# Mutating a minibinder against the ribonuclease P protein component

The target is the ribonuclease P protein component from the Parcubacteria group.

Target sequence: MLKKKYRLTSSSLFQKIFNQGEFKENKFFVVIFMKNDLTHPRFGIVVSAKTFPLAVVRNSLKRKIRAILKNCVSLFKEGFDIVILTKKGVLDKPSLEMEEALNELLVSLS

Starting binder sequence: QEEEEELAEEVFRKVGFSARQRAEWRVMLELLSKEEMRRIIEAPSPEEARRLMEEYLSRYIERVAAQ

All structures and effects here are computed rather than measured, and each outcome comes from comparing predicted interfaces.

## Helices 2 and 4 against the target

The first variant changes E to Q at position 55, in binder helix 4, and is a poorer predicted binder than the starting baseline. E55 only grazes target Q15, yet with its charge removed the binder can no longer be placed reliably. So slight a contact does not explain the loss. E55 stays.

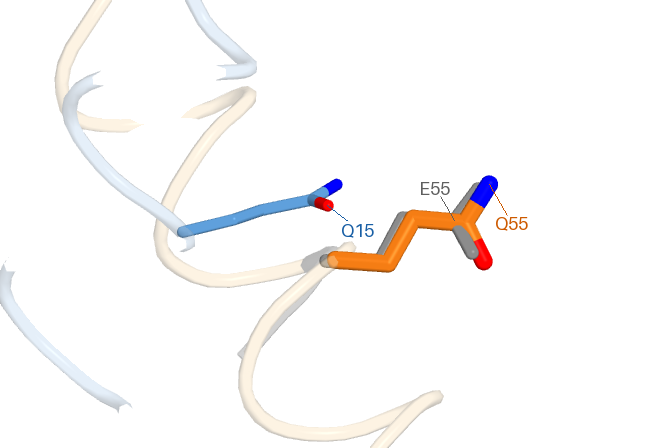
E to Q at position 55 near target Q15, overlaid on the baseline pose, with the old side chain gray, the new one orange and target residues blue. Throughout, dashed lines are the polar contacts of just the one model drawn; only those that persist from model to model count as bonds in the text.

Next come E to A at position 30, L to W at position 57 and V to K at position 64. This variant is expected to be a weaker binder and is dropped. In the baseline, E30 in helix 2 forms a backbone hydrogen bond with target K50. In helix 4, L57 rests on target F18, and V64 brushes target I45, V46 and K62. The variant has no dependable binding position. Crowding at F18 or a new positive charge near K62 could be responsible, but the effects cannot be separated.

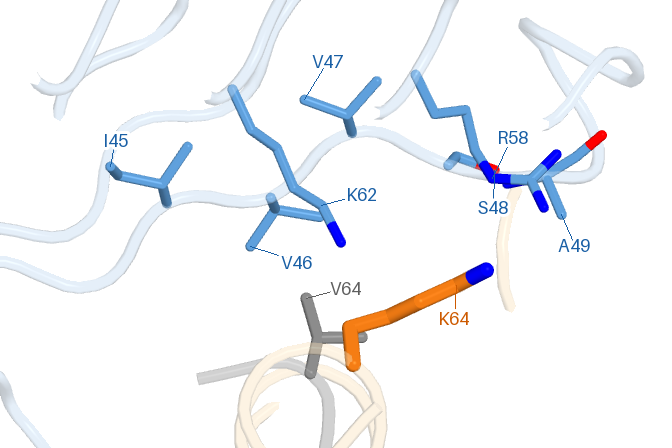
V to K at position 64, overlaid on the baseline pose, with target residues including I45, V46 and K62.

Combining W to Y at position 25, R to F at position 59 and E to Y at position 62 leaves predicted binding about the same, so the baseline stands. In helix 2, Y25 keeps the tryptophan's contact with target F23 but loses F18. In helix 4, F59 stays at the fringe of target S11, while Y62 extends beyond target S11 and F14 to T9 and S10. Binder L31 loses target V46, and binder S58 loses its hydrogen bond to the backbone of target Q15. The gains and losses may cancel.

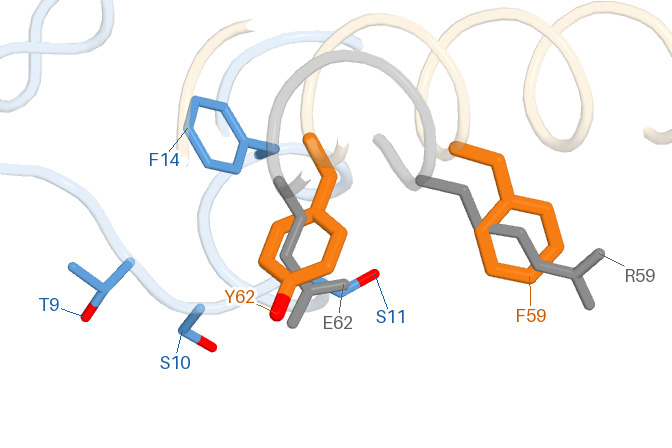
E to Y at position 62 and R to F at position 59, with target T9, S10, S11 and F14.

A variant with E to D at position 4, E to F at position 54 and E to D at position 62 is a poorer predicted binder and is set aside. Baseline E4, in helix 1, forms a salt bridge with target K50. In helix 4, E54 skims target Q15 and N19, and E62 lies against target S11 and F14. Aspartate keeps the charge but shortens the reach, which might strain the salt bridge. The new complex is too uncertain to confirm this.

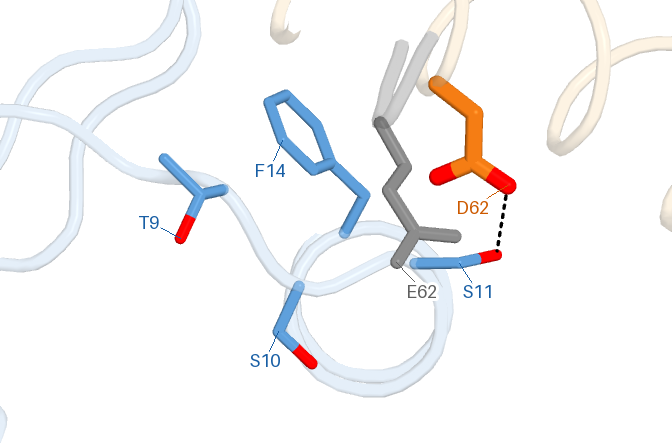
E to D at position 62, with target T9, S10, S11 and F14.

## Helix 4 along the target surface from S11 to N19

With E to N at position 54, L to H at position 57 and I to K at position 61, the design is expected to be a weaker binder, and none of these mutations is kept. E54 is peripheral in the baseline, but L57 covers target F18, and I61 sits against target F14, F18 and V46. The variant finds no convincing placement. A plausible reason is that polar and charged groups must shed water to meet this hydrophobic surface and get little in return.

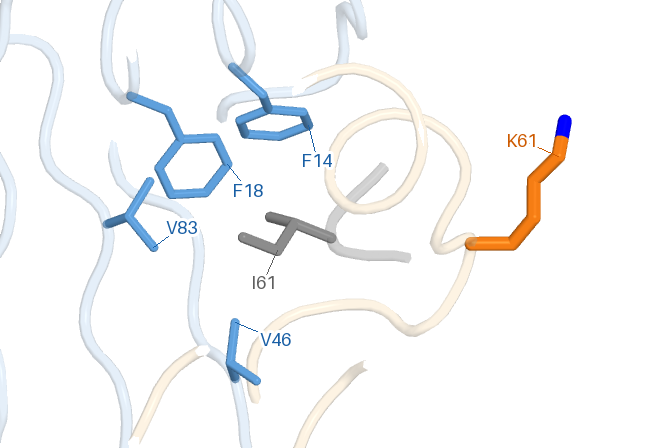
I to K at position 61, overlaid on the baseline pose, with target F14, F18, V46 and V83.

On its own, E to A at position 62 gives a better predicted binder, which becomes the baseline. Alanine touches target S11 and F14, just as glutamate does. Since the partners are unchanged, the benefit may come from removing a carboxylate beside an aromatic ring, or from alanine's strong preference for helices.

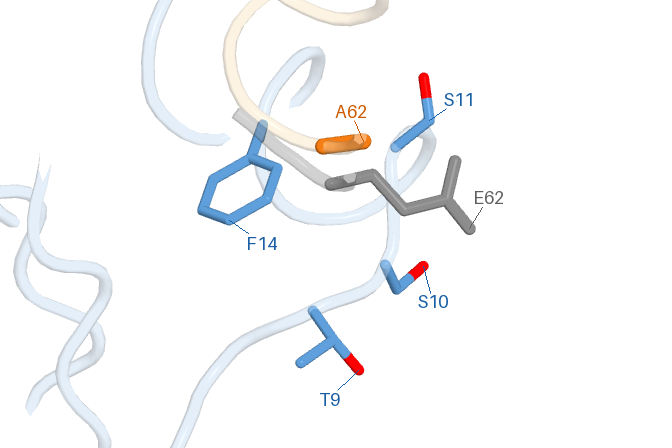
E to A at position 62, with target T9, S10, S11 and F14.

Adding E to I at position 54 makes a far better predicted binder. In the A62 baseline, E54 lies against target F18 and N19 and hydrogen bonds to N19. Isoleucine gives up that bond and contacts target Q15 as well as F18 and N19. A branched hydrocarbon probably covers the edge of the aromatic patch better than a charged group does. I54 joins A62 in the baseline.

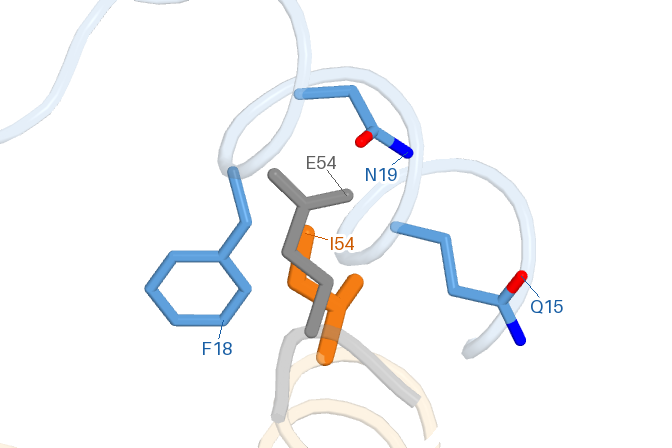
E to I at position 54, with target Q15, F18 and N19.

The mutation E to Q at position 55 now returns on this baseline, and predicted binding is essentially unchanged. Neither side chain holds a lasting contact with the target, and E55 is retained. The contrast with the first variant suggests that a mutation's effect depends on its background, with the improved interface perhaps harder to unsettle.

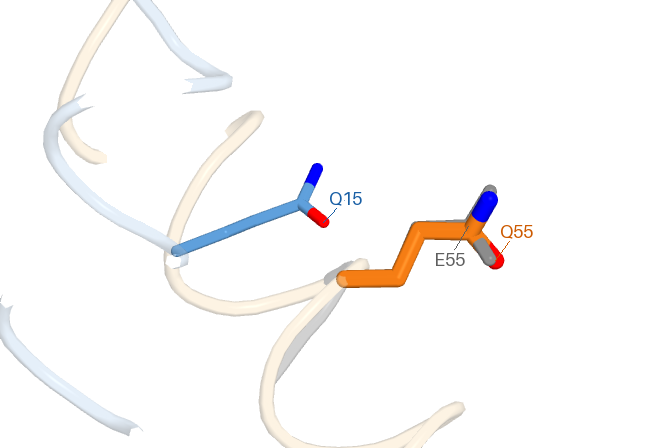
E to Q at position 55, with target Q15.

## Around target F18 and F23

Changing W to Y at position 25 alone yields a poorer predicted binder, so W25 stays. Both rings contact target F18 and F23. Tyrosine even adds a hydrogen bond to the F18 backbone, and binder I61 picks up target V83, so the contacts do not account for the decline. The broader tryptophan ring may simply cover the phenylalanines better.

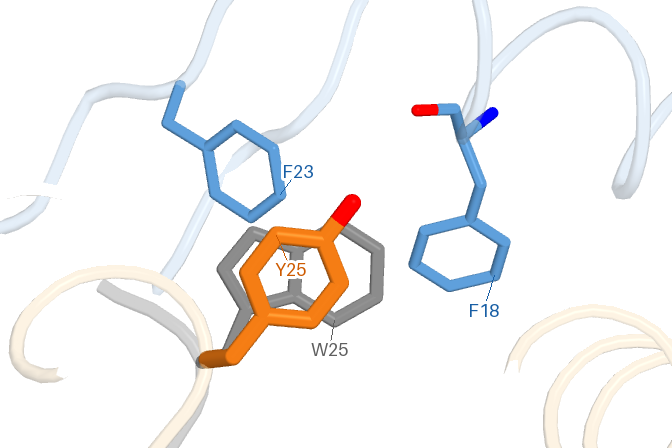
W to Y at position 25, with target F18 and F23.

The next variant carries E to L at position 24, S to Y at position 58 and Y to F at position 60. It is expected to be a far weaker binder and is discarded. Baseline E24 leans on target F23, and Y60 lightly touches target V46, S48 and A49. S58 nestles against target F14 and Q15 and hydrogen bonds to the Q15 backbone. No reliable complex emerges for the variant. A large ring at the close-fitting position 58 is a suspect, though this combination cannot single it out.

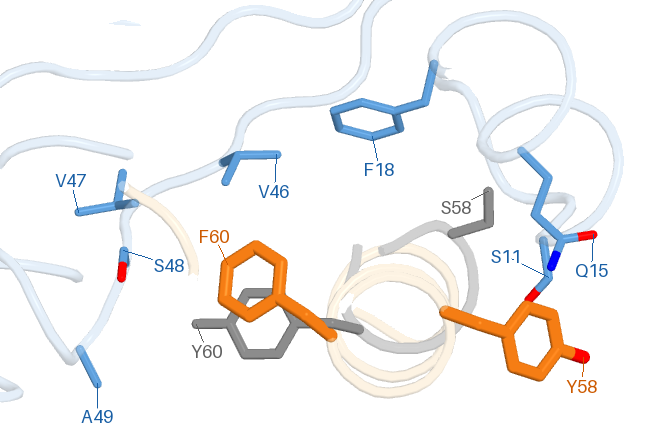
S to Y at position 58 and Y to F at position 60, with target residues including Q15, F18, V46 and A49.

Taken alone, S to Y at position 58 is also a far poorer predicted binder and is not kept. The serine's fit against target F14 and Q15 gives way to an uncertain placement of the whole binder. This mutation is therefore sufficient for a large loss, probably because tyrosine has no room where the binder and target helices meet.

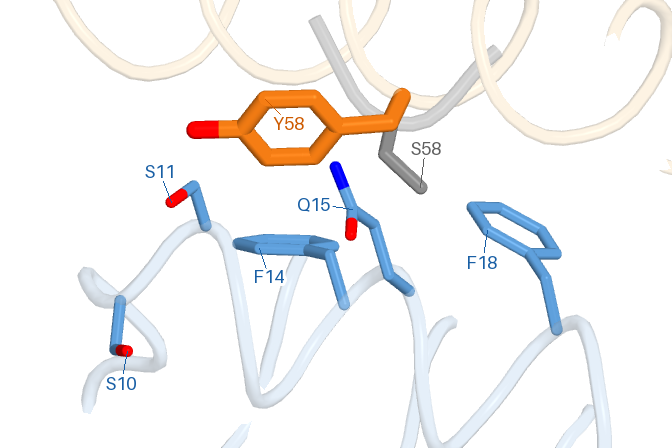
S to Y at position 58, with target S10, S11, F14, Q15 and F18.

Together, V to W at position 27, I to K at position 54 and I to L at position 61 are expected to make a far weaker binder, and the baseline stands. V27 in helix 2 normally fits against target V30, L85 and K87, while I54 and I61 flank target F18. The variant cannot be positioned with confidence. Losing the favorable isoleucine at 54 is a likely contributor, although bulk at 27 and altered branching at 61 may matter too.

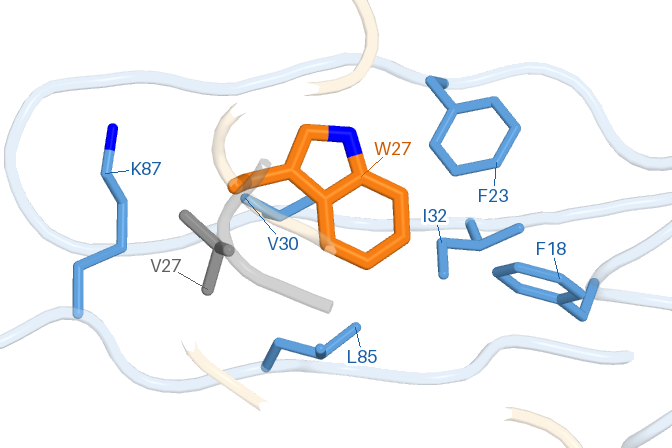
V to W at position 27, with target F18, F23, V30, I32, L85 and K87.

## The target-facing side of helix 4

Near the binder's C terminus, A to S at position 65 makes no appreciable difference to predicted binding. Alanine rests on target F14, whereas serine only skirts target L8, T9, F14, G44 and I45. This edge position seems to tolerate either small side chain, and A65 remains.

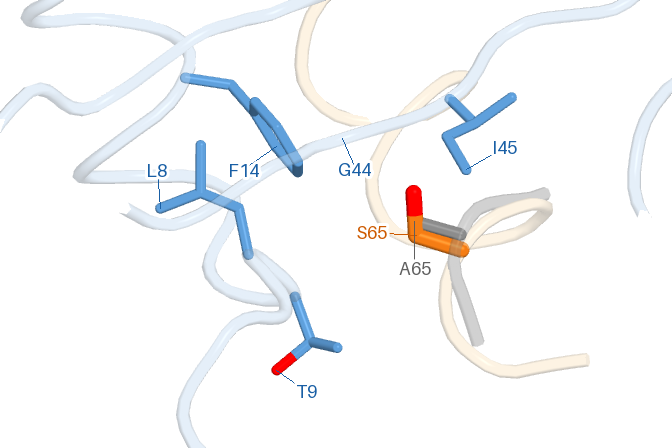
A to S at position 65, with target L8, T9, F14, G44 and I45.

With I to N at position 54, the design is a poorer predicted binder. Asparagine hydrogen bonds to target N19 but loses the isoleucine's close fit against target Q15, F18 and N19. As with glutamate, a polar bond here appears to be worth less than hydrophobic coverage. I54 is retained.

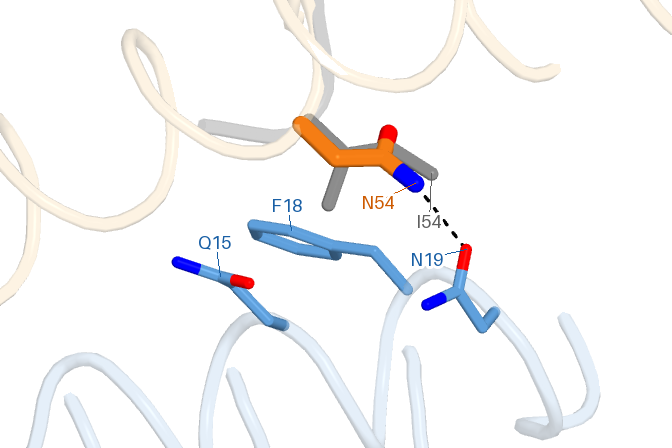
I to N at position 54, with target Q15, F18 and N19.

A variant combining E to N at position 24, I to A at position 61 and V to A at position 64 is expected to be a stronger binder and becomes the baseline. N24 keeps the contact with target F23. A61 still meets target F14 and F18 but releases V46. A64 now sits against target V46 and forms a backbone hydrogen bond with target K62, both of which valine only brushes.

Unchanged binder residues also gain contacts: S58 reaches target F18, and Y60 settles on target V46 and hydrogen bonds to the backbone of target A49. Smaller side chains may let helix 4 lie closer to the target, although no single mutation can be credited.

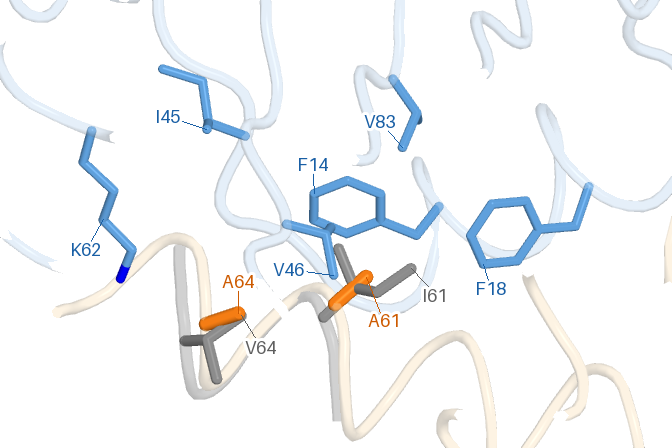
I to A at position 61 and V to A at position 64, with target residues including F14, F18, V46 and K62.

Changing S to G at position 58 gives a comparable predicted binder, and S58 stays. Glycine loses the hydrogen bond to the target Q15 backbone and makes only faint contact with target S11, F14, Q15 and F18. Binder I54 also loses target N19. Read alongside the tyrosine variant, this suggests that small size matters more at position 58 than the hydrogen bond does.

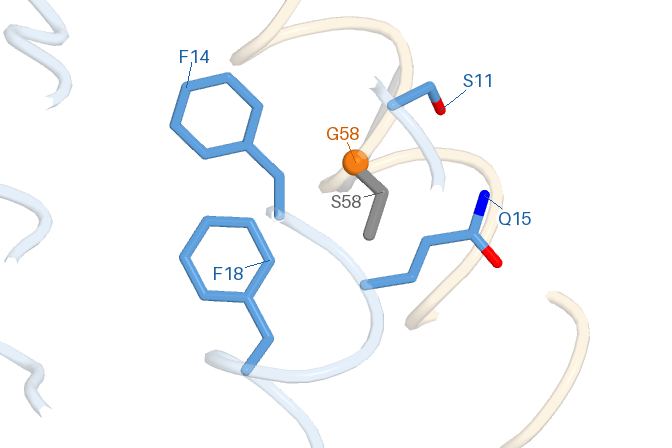
S to G at position 58, with target S11, F14, Q15 and F18.

## The interface as a whole

The best design is a far better predicted binder than the start. It carries E to N at position 24, E to I at position 54, I to A at position 61, E to A at position 62 and V to A at position 64.

Final binder sequence: QEEEEELAEEVFRKVGFSARQRANWRVMLELLSKEEMRRIIEAPSPEEARRLMIEYLSRYAARAAAQ

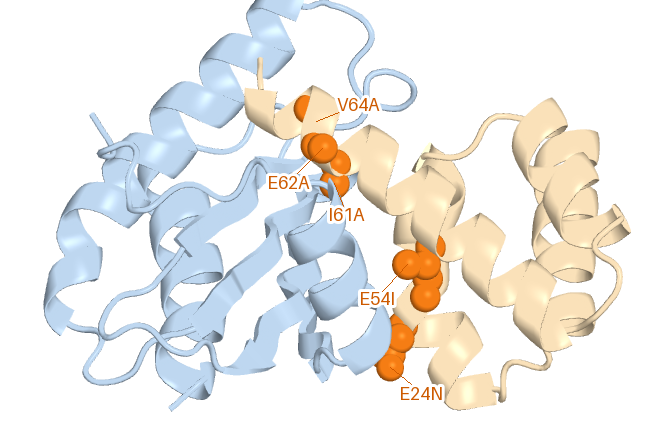
The whole final complex, with the target pale blue, the binder pale orange and the side chains that differ from the start as orange spheres.

The predictions favor a binder that covers target F14, F18, F23 and V46 with closely fitting, largely nonpolar side chains. The clearest evidence, from single mutations, supports isoleucine over glutamate or asparagine at binder position 54, tryptophan over tyrosine at 25, and alanine over glutamate at 62. Position 58 calls for a small residue, either serine or glycine, and 65 accepts alanine or serine. Alanines at 61 and 64 are favored as a set with N24.

In the modelled complex, binder V27, M28, L31, L57 and Y60 complete the hydrophobic face. Around it, binder E4 forms a salt bridge with target K50, binder E30 and L32 make backbone hydrogen bonds to the same lysine, and binder R50 hydrogen bonds to target N19. None of these binder residues is mutated alone, so their individual importance is uncertain.

The predictions argue against bulk at position 58 and against trading hydrophobic coverage for a hydrogen bond at 54. More tentatively, they also disfavor lysine on the target-facing side of helix 4, since every combination that places one there is a poorer predicted binder.